The target is the addiction module toxin RelE from an unclassified Xanthomonadales bacterium: MRRLNLSRSAEKSLRRVPQKPQKQLAEKLLQLSIDPRPADSIKLADSDYFRVRVADYRIVYAFSTTTVEVLLVDHRDQVYRRLPR

The starting design is a 93-residue minibinder: DKEAREAFDRLVKATRRRLRKNPKKRRKAIRALRRAFKRNPSKFERLLKPEPPPEGTRQLFILEVKDGGDKFYFMIYPEERTVELLPSFDDDQ

The predicted pose of the binder on its target:
């Protein structure tokens, strides 16, 4: 099981999410720590980042054999504003 | 298992402090933690073996426990030695 590392942005977002989707996000993050490439994951073009959907939220992350590094946890309305170059 | 027991005891202490004003939730959370520890003590060893995270990040451990068919999640920040409980413990008995 991989360790979860949250960016400052991702931690802040996760704490502000309403209770019901926050539980769903926690459940998905735990799943990613065990298997970082679930069937619903998408590799983002020209990057080492991946994305999964949870309710109206997205998790953008990278991973190694030991860690999952969570870059963003955003509501779908905000994701395209934060996409890297 | 000395490390697993130490981690478990620390988590129980933090949970009691977090829920000091909610005795119903506290009792339910501690019961769930005891069952999880009995079933798989080695899960708790990781709480005492932190790795330094990359600059600007924070480590998170998520512990899933079950009680009476419900799933509960403990969000644990080992660097802060704190526990946050998700609101799934608000159900009445």
């Amino acid at each position: 099981m991989r360790r979860l590392n949250l960016s400052r942005s991702a931690e802040k977002s996760l704490r502000r999410v309403p209770q019901k989707p926050q539980k769903q996000l926690a459940e998905k993050l735990l799943q990613l720590s065990i298997d970082p490439r679930p069937a619903d994951s998408i590799k983002l073009a020209d990057s080492d980042y991946f994305r999964v959907r949870v309710a109206d939220y997205r998790i953008v992350y990278a991973f190694s054999t030991t860690t999952v590094e969570v870059l963003l946890v955003d509501h779908r309305d905000q994701v395209y504003r934060r996409l890297p170059r | 298992d000395k490390e697993a027991r130490e981690a478990f005891d620390r988590l129980v202490k933090a949970t009691r402090r977090r829920l000091r004003k909610n005795p119903k939730k506290r009792r339910k959370a501690i019961r769930a933690l005891r069952r999880a520890f009995k079933r798989n003590p080695s899960k708790f060893e990781r709480l005492l073996k932190p790795e330094p995270p990359p600059e600007g990040t924070r480590q998170l451990f998520i512990l899933e426990v079950k009680d009476g068919g419900d799933k509960f999640y403990f969000m644990i920040y080992p660097e802060e030695r704190t526990v946050e409980l998700l609101p799934s413990f608000d159900d009445d008995q």

The site on RelE combines an exposed strand edge, R3 to S7, with the helical surface that follows it. The binder's first strand pairs with that edge, through backbone hydrogen bonds from R58 to target L6 and from L60 to target L4. Binder I62 sits in a hydrophobic patch made by the target's L4, A26, L29 and L30, and around it RelE presents the charged side chains of R3, E11, R15, K23 and E27.

All structures and changes in binding here come from computation, not experiment. Each step mutates the reference, meaning the best binder so far, and is judged against it.

We begin with R58Q, K71M and Y73H, which together are computed to be unfavorable. In the reference, R58 forms a salt bridge with target E11. On the binder's second strand, Y73 lies against target K23 and E27 and hydrogen-bonds to the glutamate, while K71 just grazes the same pair. The mutant cannot be placed reliably on RelE, so we have no new contacts to examine and cannot assign the loss to any one mutation.

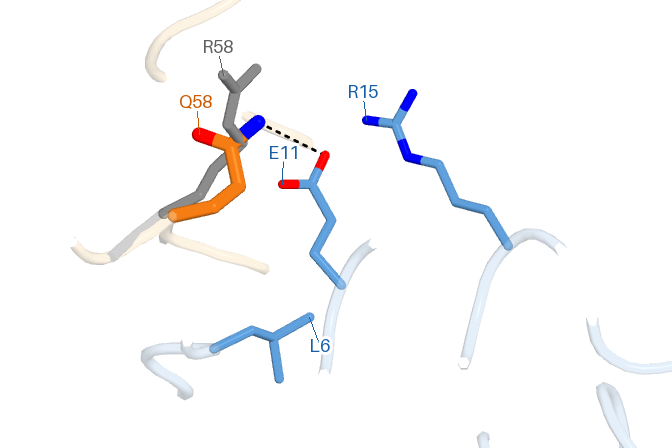
R58Q beside target L6, E11 and R15, with the old side chain gray, the new one orange and the target's residues blue. Dashes in these pictures mark polar contacts in a single prediction; a bond that most other predictions lack is treated as absent in the text.

With P50Y, K71D and Y73N, the modelled interaction gets weaker. D71 forms a salt bridge with target K23, but also sits near the negative charge of E27. The short N73 only brushes the residues that the tyrosine covered. In the loop before the first strand, P50 had a marginal contact with target R3, and Y50 finds no lasting partner; binder E51 and F61 also stop packing against R3. The lost packing may outweigh the new charge pairing.

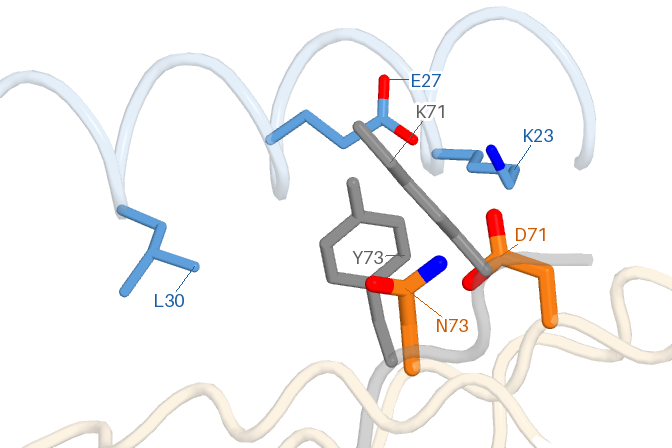
Y73N and K71D, shown with target K23, E27 and L30.

K71T on its own is expected to enhance affinity, and it becomes the reference. The lysine only skimmed target K23 and E27, and the threonine makes no persistent contact. Elsewhere, binder E80 gains a salt bridge with target R15. Threonine suits a strand, and removing a positive charge near K23 could help, but the local contacts do not establish a cause.

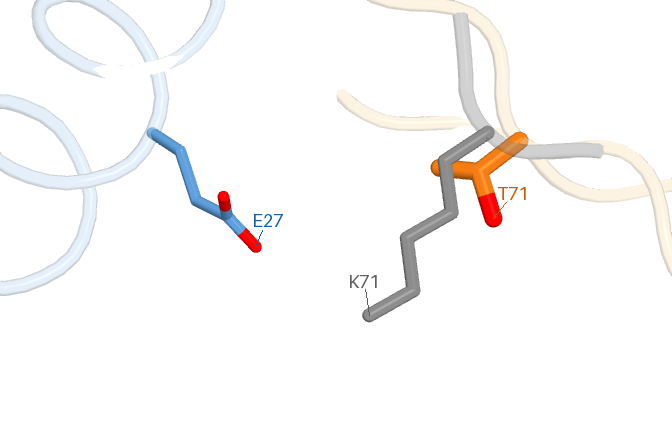
K71T, with target E27 nearby.

The next step, Y73V, is computed to be unfavorable. Valine still rests against target K23 and E27, as the tyrosine does in this reference. A broad ring can cover more of the aliphatic stems of lysine and glutamate than valine can, which may be the difference. The mutant also brings binder E64 close to the like charge of target E27.

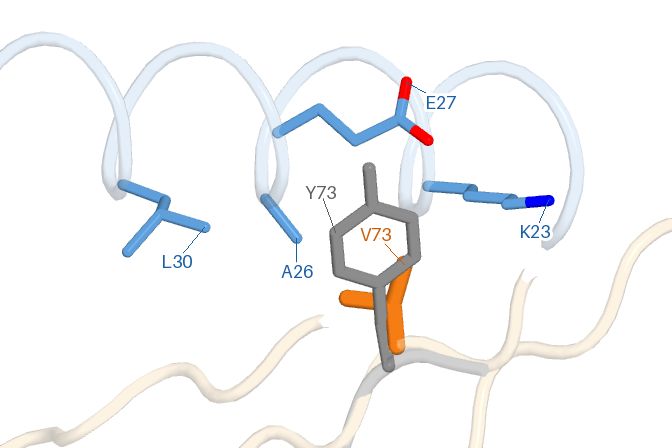
Y73V among target K23, A26, E27 and L30.

L60F is expected to reduce affinity sharply. L60 is central to the strand pairing, with its backbone bonded to target L4 and its side chain nestled against L4 and L6. With phenylalanine there, the model settles on no trustworthy arrangement of the complex. The larger, rigid ring probably cannot fit while the two backbones stay within hydrogen-bonding distance.

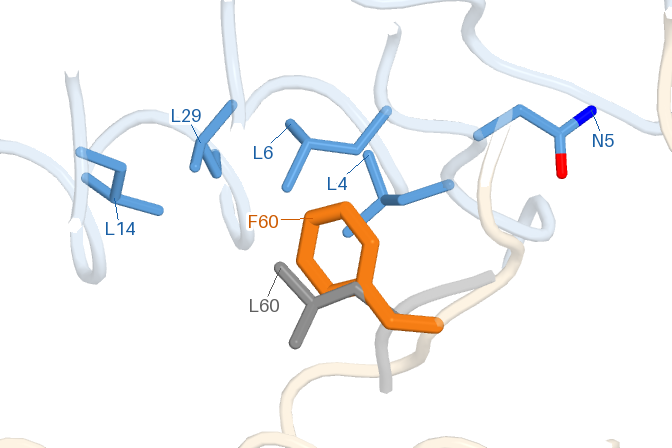
L60F, surrounded by target L4, N5, L6, L14 and L29.

When the binder takes R10T, A36K and E64R together, the modelled interaction gets stronger, and all three are carried forward. Positions 10 and 36, on its first and second helices, make no sustained contact before or after. On the first strand, R64 keeps the glutamate's packing against target L30 and adds packing and a salt bridge with E27. Binder Q59 also gains a hydrogen bond to target R3, although contacts with target R15 are lost. The charge reversal beside E27 is the likeliest source of the gain, but it is not tested alone.

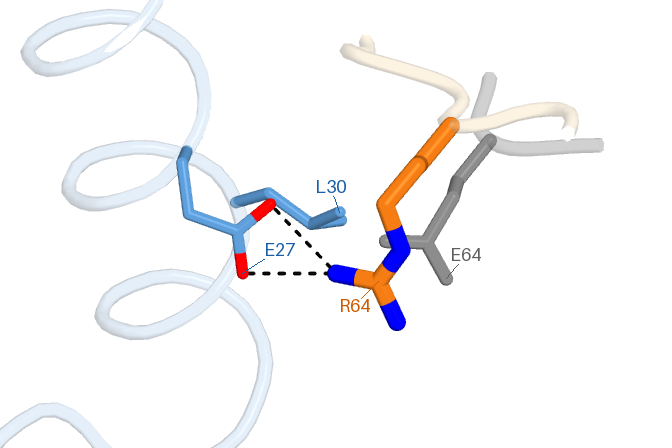
E64R next to target E27 and L30.

F89D, in the binder's C-terminal loop, is computed to be favorable and joins the reference. The phenylalanine had no stable partner on RelE, whereas the aspartate forms a salt bridge with target K23. An idle hydrophobic group thus becomes a complementary charge at the rim of the site, which plausibly outweighs the contacts lost with target N5, R15 and A26.

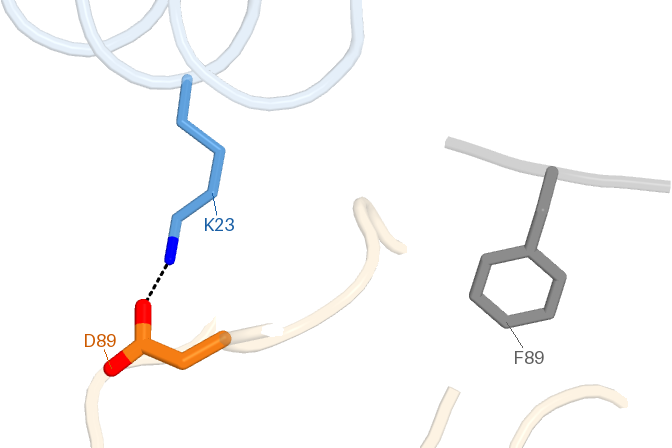
F89D and target K23, with the old binder superimposed on the new pose.

Combining E51Y, F61E and R64L is expected to reduce affinity. Y51 still lies against target R3 but cannot keep the glutamate's salt bridge. E61 hardly reaches R3, where the phenylalanine covered both it and target M1. L64 gives up the salt bridge with target E27 and only grazes L30. Each mutation removes something, so the cost may well be shared.

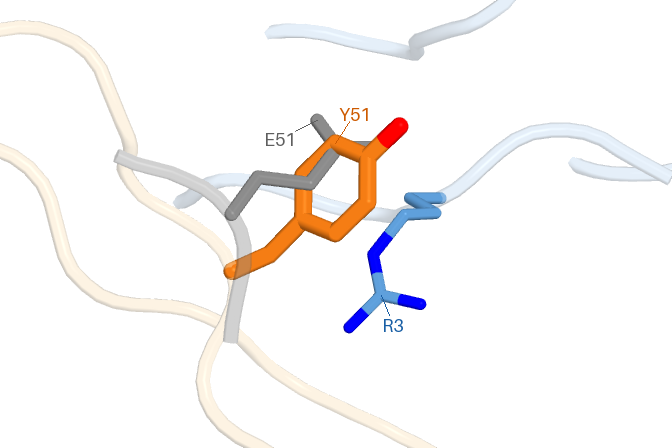
E51Y alongside target R3.

After I62V, the modelled interaction gets much weaker. Valine is only a methyl group smaller, yet it loses target L4 and L29 while keeping A26 and L30. The binder's hold on target R3 also changes, with the K49 backbone hydrogen bond, the E51 salt bridge and the Q59 packing all gone. In this background, a small change in the hydrophobic patch seems to disturb the interface farther along the strand.

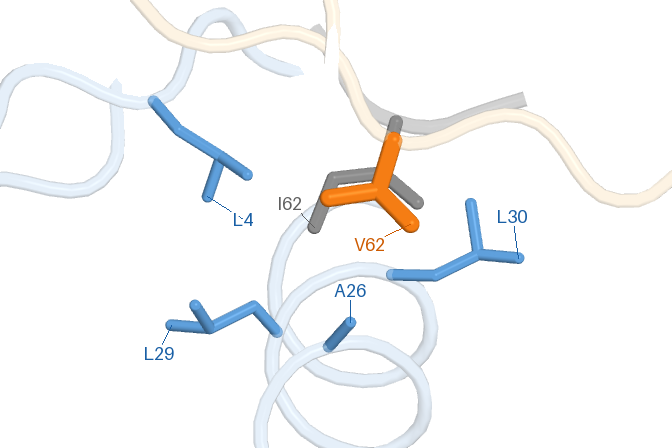
I62V against target L4, A26, L29 and L30.

K24R, on the binder's second helix, leaves predicted affinity about the same, so it is not kept. The charge is conserved, and neither side chain has a regular contact with RelE.

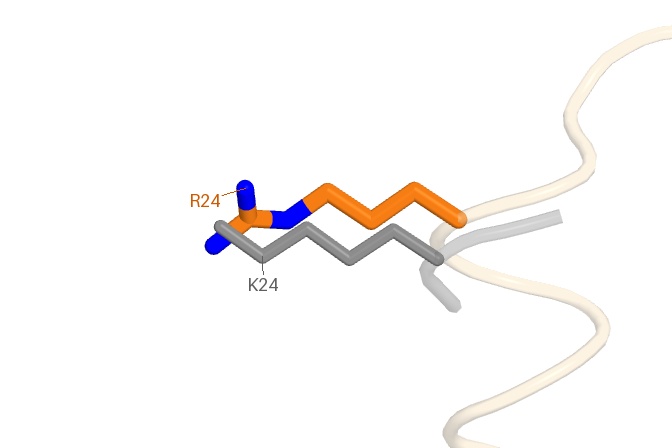
K24R on the binder, with no target residue near enough to draw.

The step that joins I62V with M75L and S88P is computed to be favorable, and all three enter the reference. V62 again touches only target A26 and L30, but this time the contacts with R3 survive. On the second strand, L75 loses the methionine's contact with target L14 and lightly meets Q22 and A26. P88, like the serine, only skims target K23, but the backbone of neighboring P87 now hydrogen-bonds to that lysine, and binder Y73 gains packing against A26. Proline may steady the loop, or leucine may let the sheet settle differently. Since I62V alone is strongly unfavorable in the model, one or both of its companions apparently compensate.

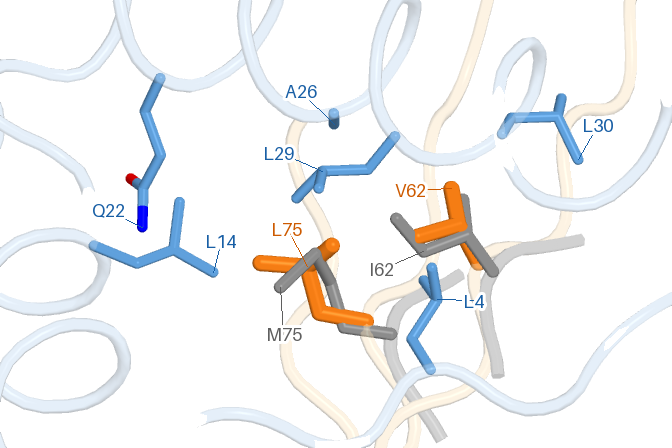
I62V and M75L, with target L4, L14, Q22, A26, L29 and L30.

Tried in this new background, Y73V is expected to reduce affinity. Here the tyrosine spans target K23, A26 and E27 and hydrogen-bonds to E27. Valine keeps K23 and E27 but loses A26 and the hydrogen bond, and the bond from binder P87 to K23 disappears too. Valine also fell short when the tyrosine showed no hydrogen bond, suggesting that the ring itself matters.

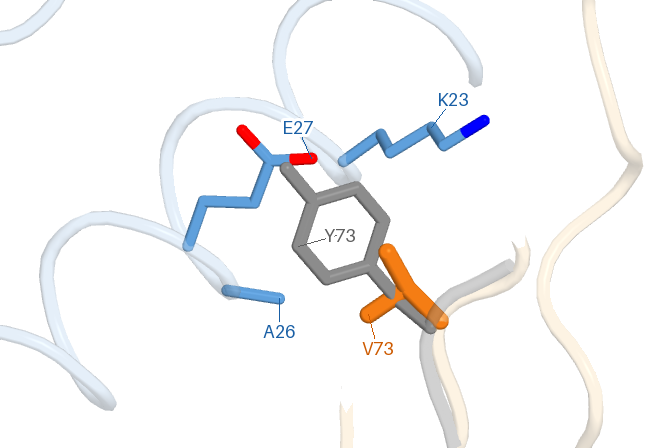
Y73V facing target K23, A26 and E27.

With binder mutations K25Q, Y73V and R81G, the modelled interaction gets weaker. Positions 25, on the second helix, and 81, on the third strand, do not engage RelE in either form. V73 again lacks the packing on target A26 and the hydrogen bond to E27, while binder Q59 and F61 lose their packing on target R3. The valine is the obvious suspect, though a flexible glycine in a strand could add to the cost.

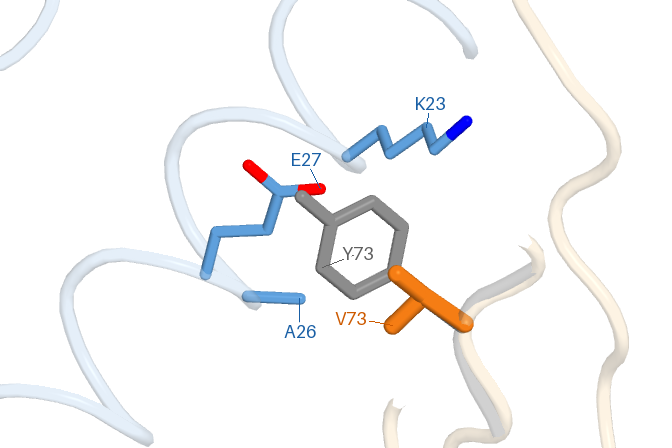
Y73V, drawn with target K23, A26 and E27.

K25Q alone is computed to be roughly neutral, and the reference stays. Neither lysine nor glutamine holds a contact with the target, and new packing between binder D89 and target K20 brings no evident benefit. This points to the other two mutations as the cause of the preceding loss.

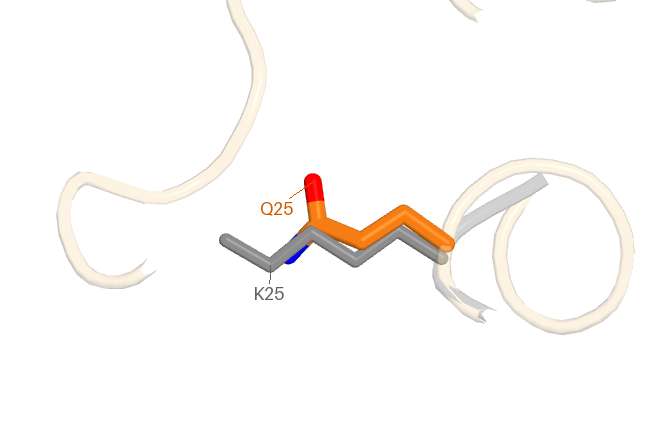
K25Q on the binder, with no target residue within drawing range.

P53T is expected to reduce affinity substantially. The proline, in the loop leading into the first strand, has no consistent contact with RelE. Threonine gains packing against target N5, while binder Y77 loses its packing against target R15. That exchange hardly explains so large an effect; perhaps the proline's restricted backbone shapes the loop for strand pairing.

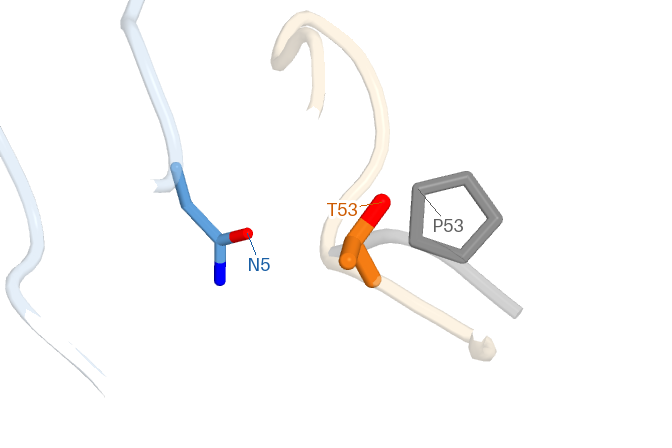
P53T close to target N5.

With K66T, the modelled interaction is essentially unchanged, and the mutation is left behind. This position is on the binder's first strand, but neither residue makes lasting contact with RelE.

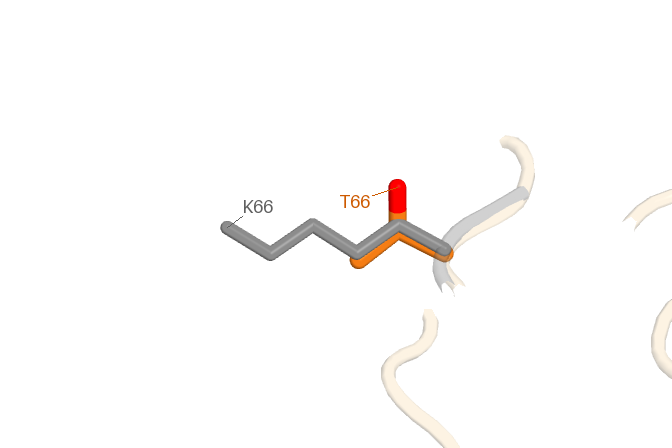
K66T on the binder, with no target residue close enough to show.

The best design carries R10T, A36K, I62V, E64R, K71T, M75L, S88P and F89D. Its interface is modelled with confidence, and it is predicted to bind far better than the starting design.

Its sequence is: DKEAREAFDTLVKATRRRLRKNPKKRRKAIRALRRKFKRNPSKFERLLKPEPPPEGTRQLFVLRVKDGGDTFYFLIYPEERTVELLPPDDDDQ

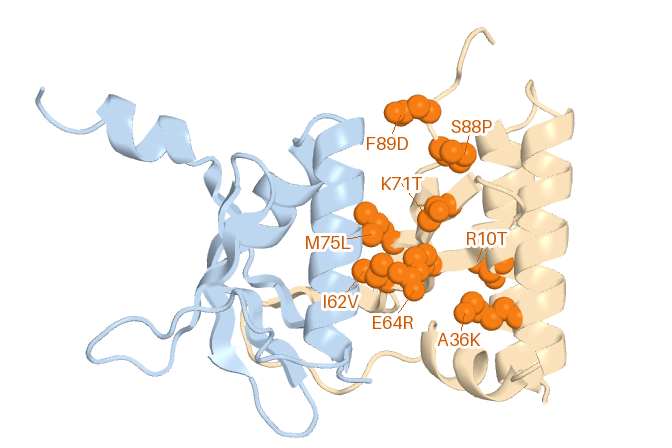
The whole final complex, with RelE pale blue, the binder pale orange and the side chains that differ from the start as orange spheres.

The predictions favor a binder that pairs with RelE's strand edge through the backbones of positions 58 and 60, with leucine rather than phenylalanine at 60. Position 62 needs an aliphatic side chain against target A26 and L30, sized to its context: valine is favored only in the company of M75L and S88P. At 73, the broad ring of tyrosine across target K23, A26 and E27 is consistently preferred to valine.

Around that core, the favored designs meet RelE's charges with opposite ones: binder E51 with target R3, R58 with E11, E80 with R15, R64 with E27 and D89 with K23, the last having the most direct support. They also keep F61 over target M1 and R3, threonine rather than lysine at 71, and proline at 53, even though it has no steady contact. The predictions argue against extra bulk at the strand pairing, a small side chain at 73, acidic residues beside target E27 and trimming position 62 on its own.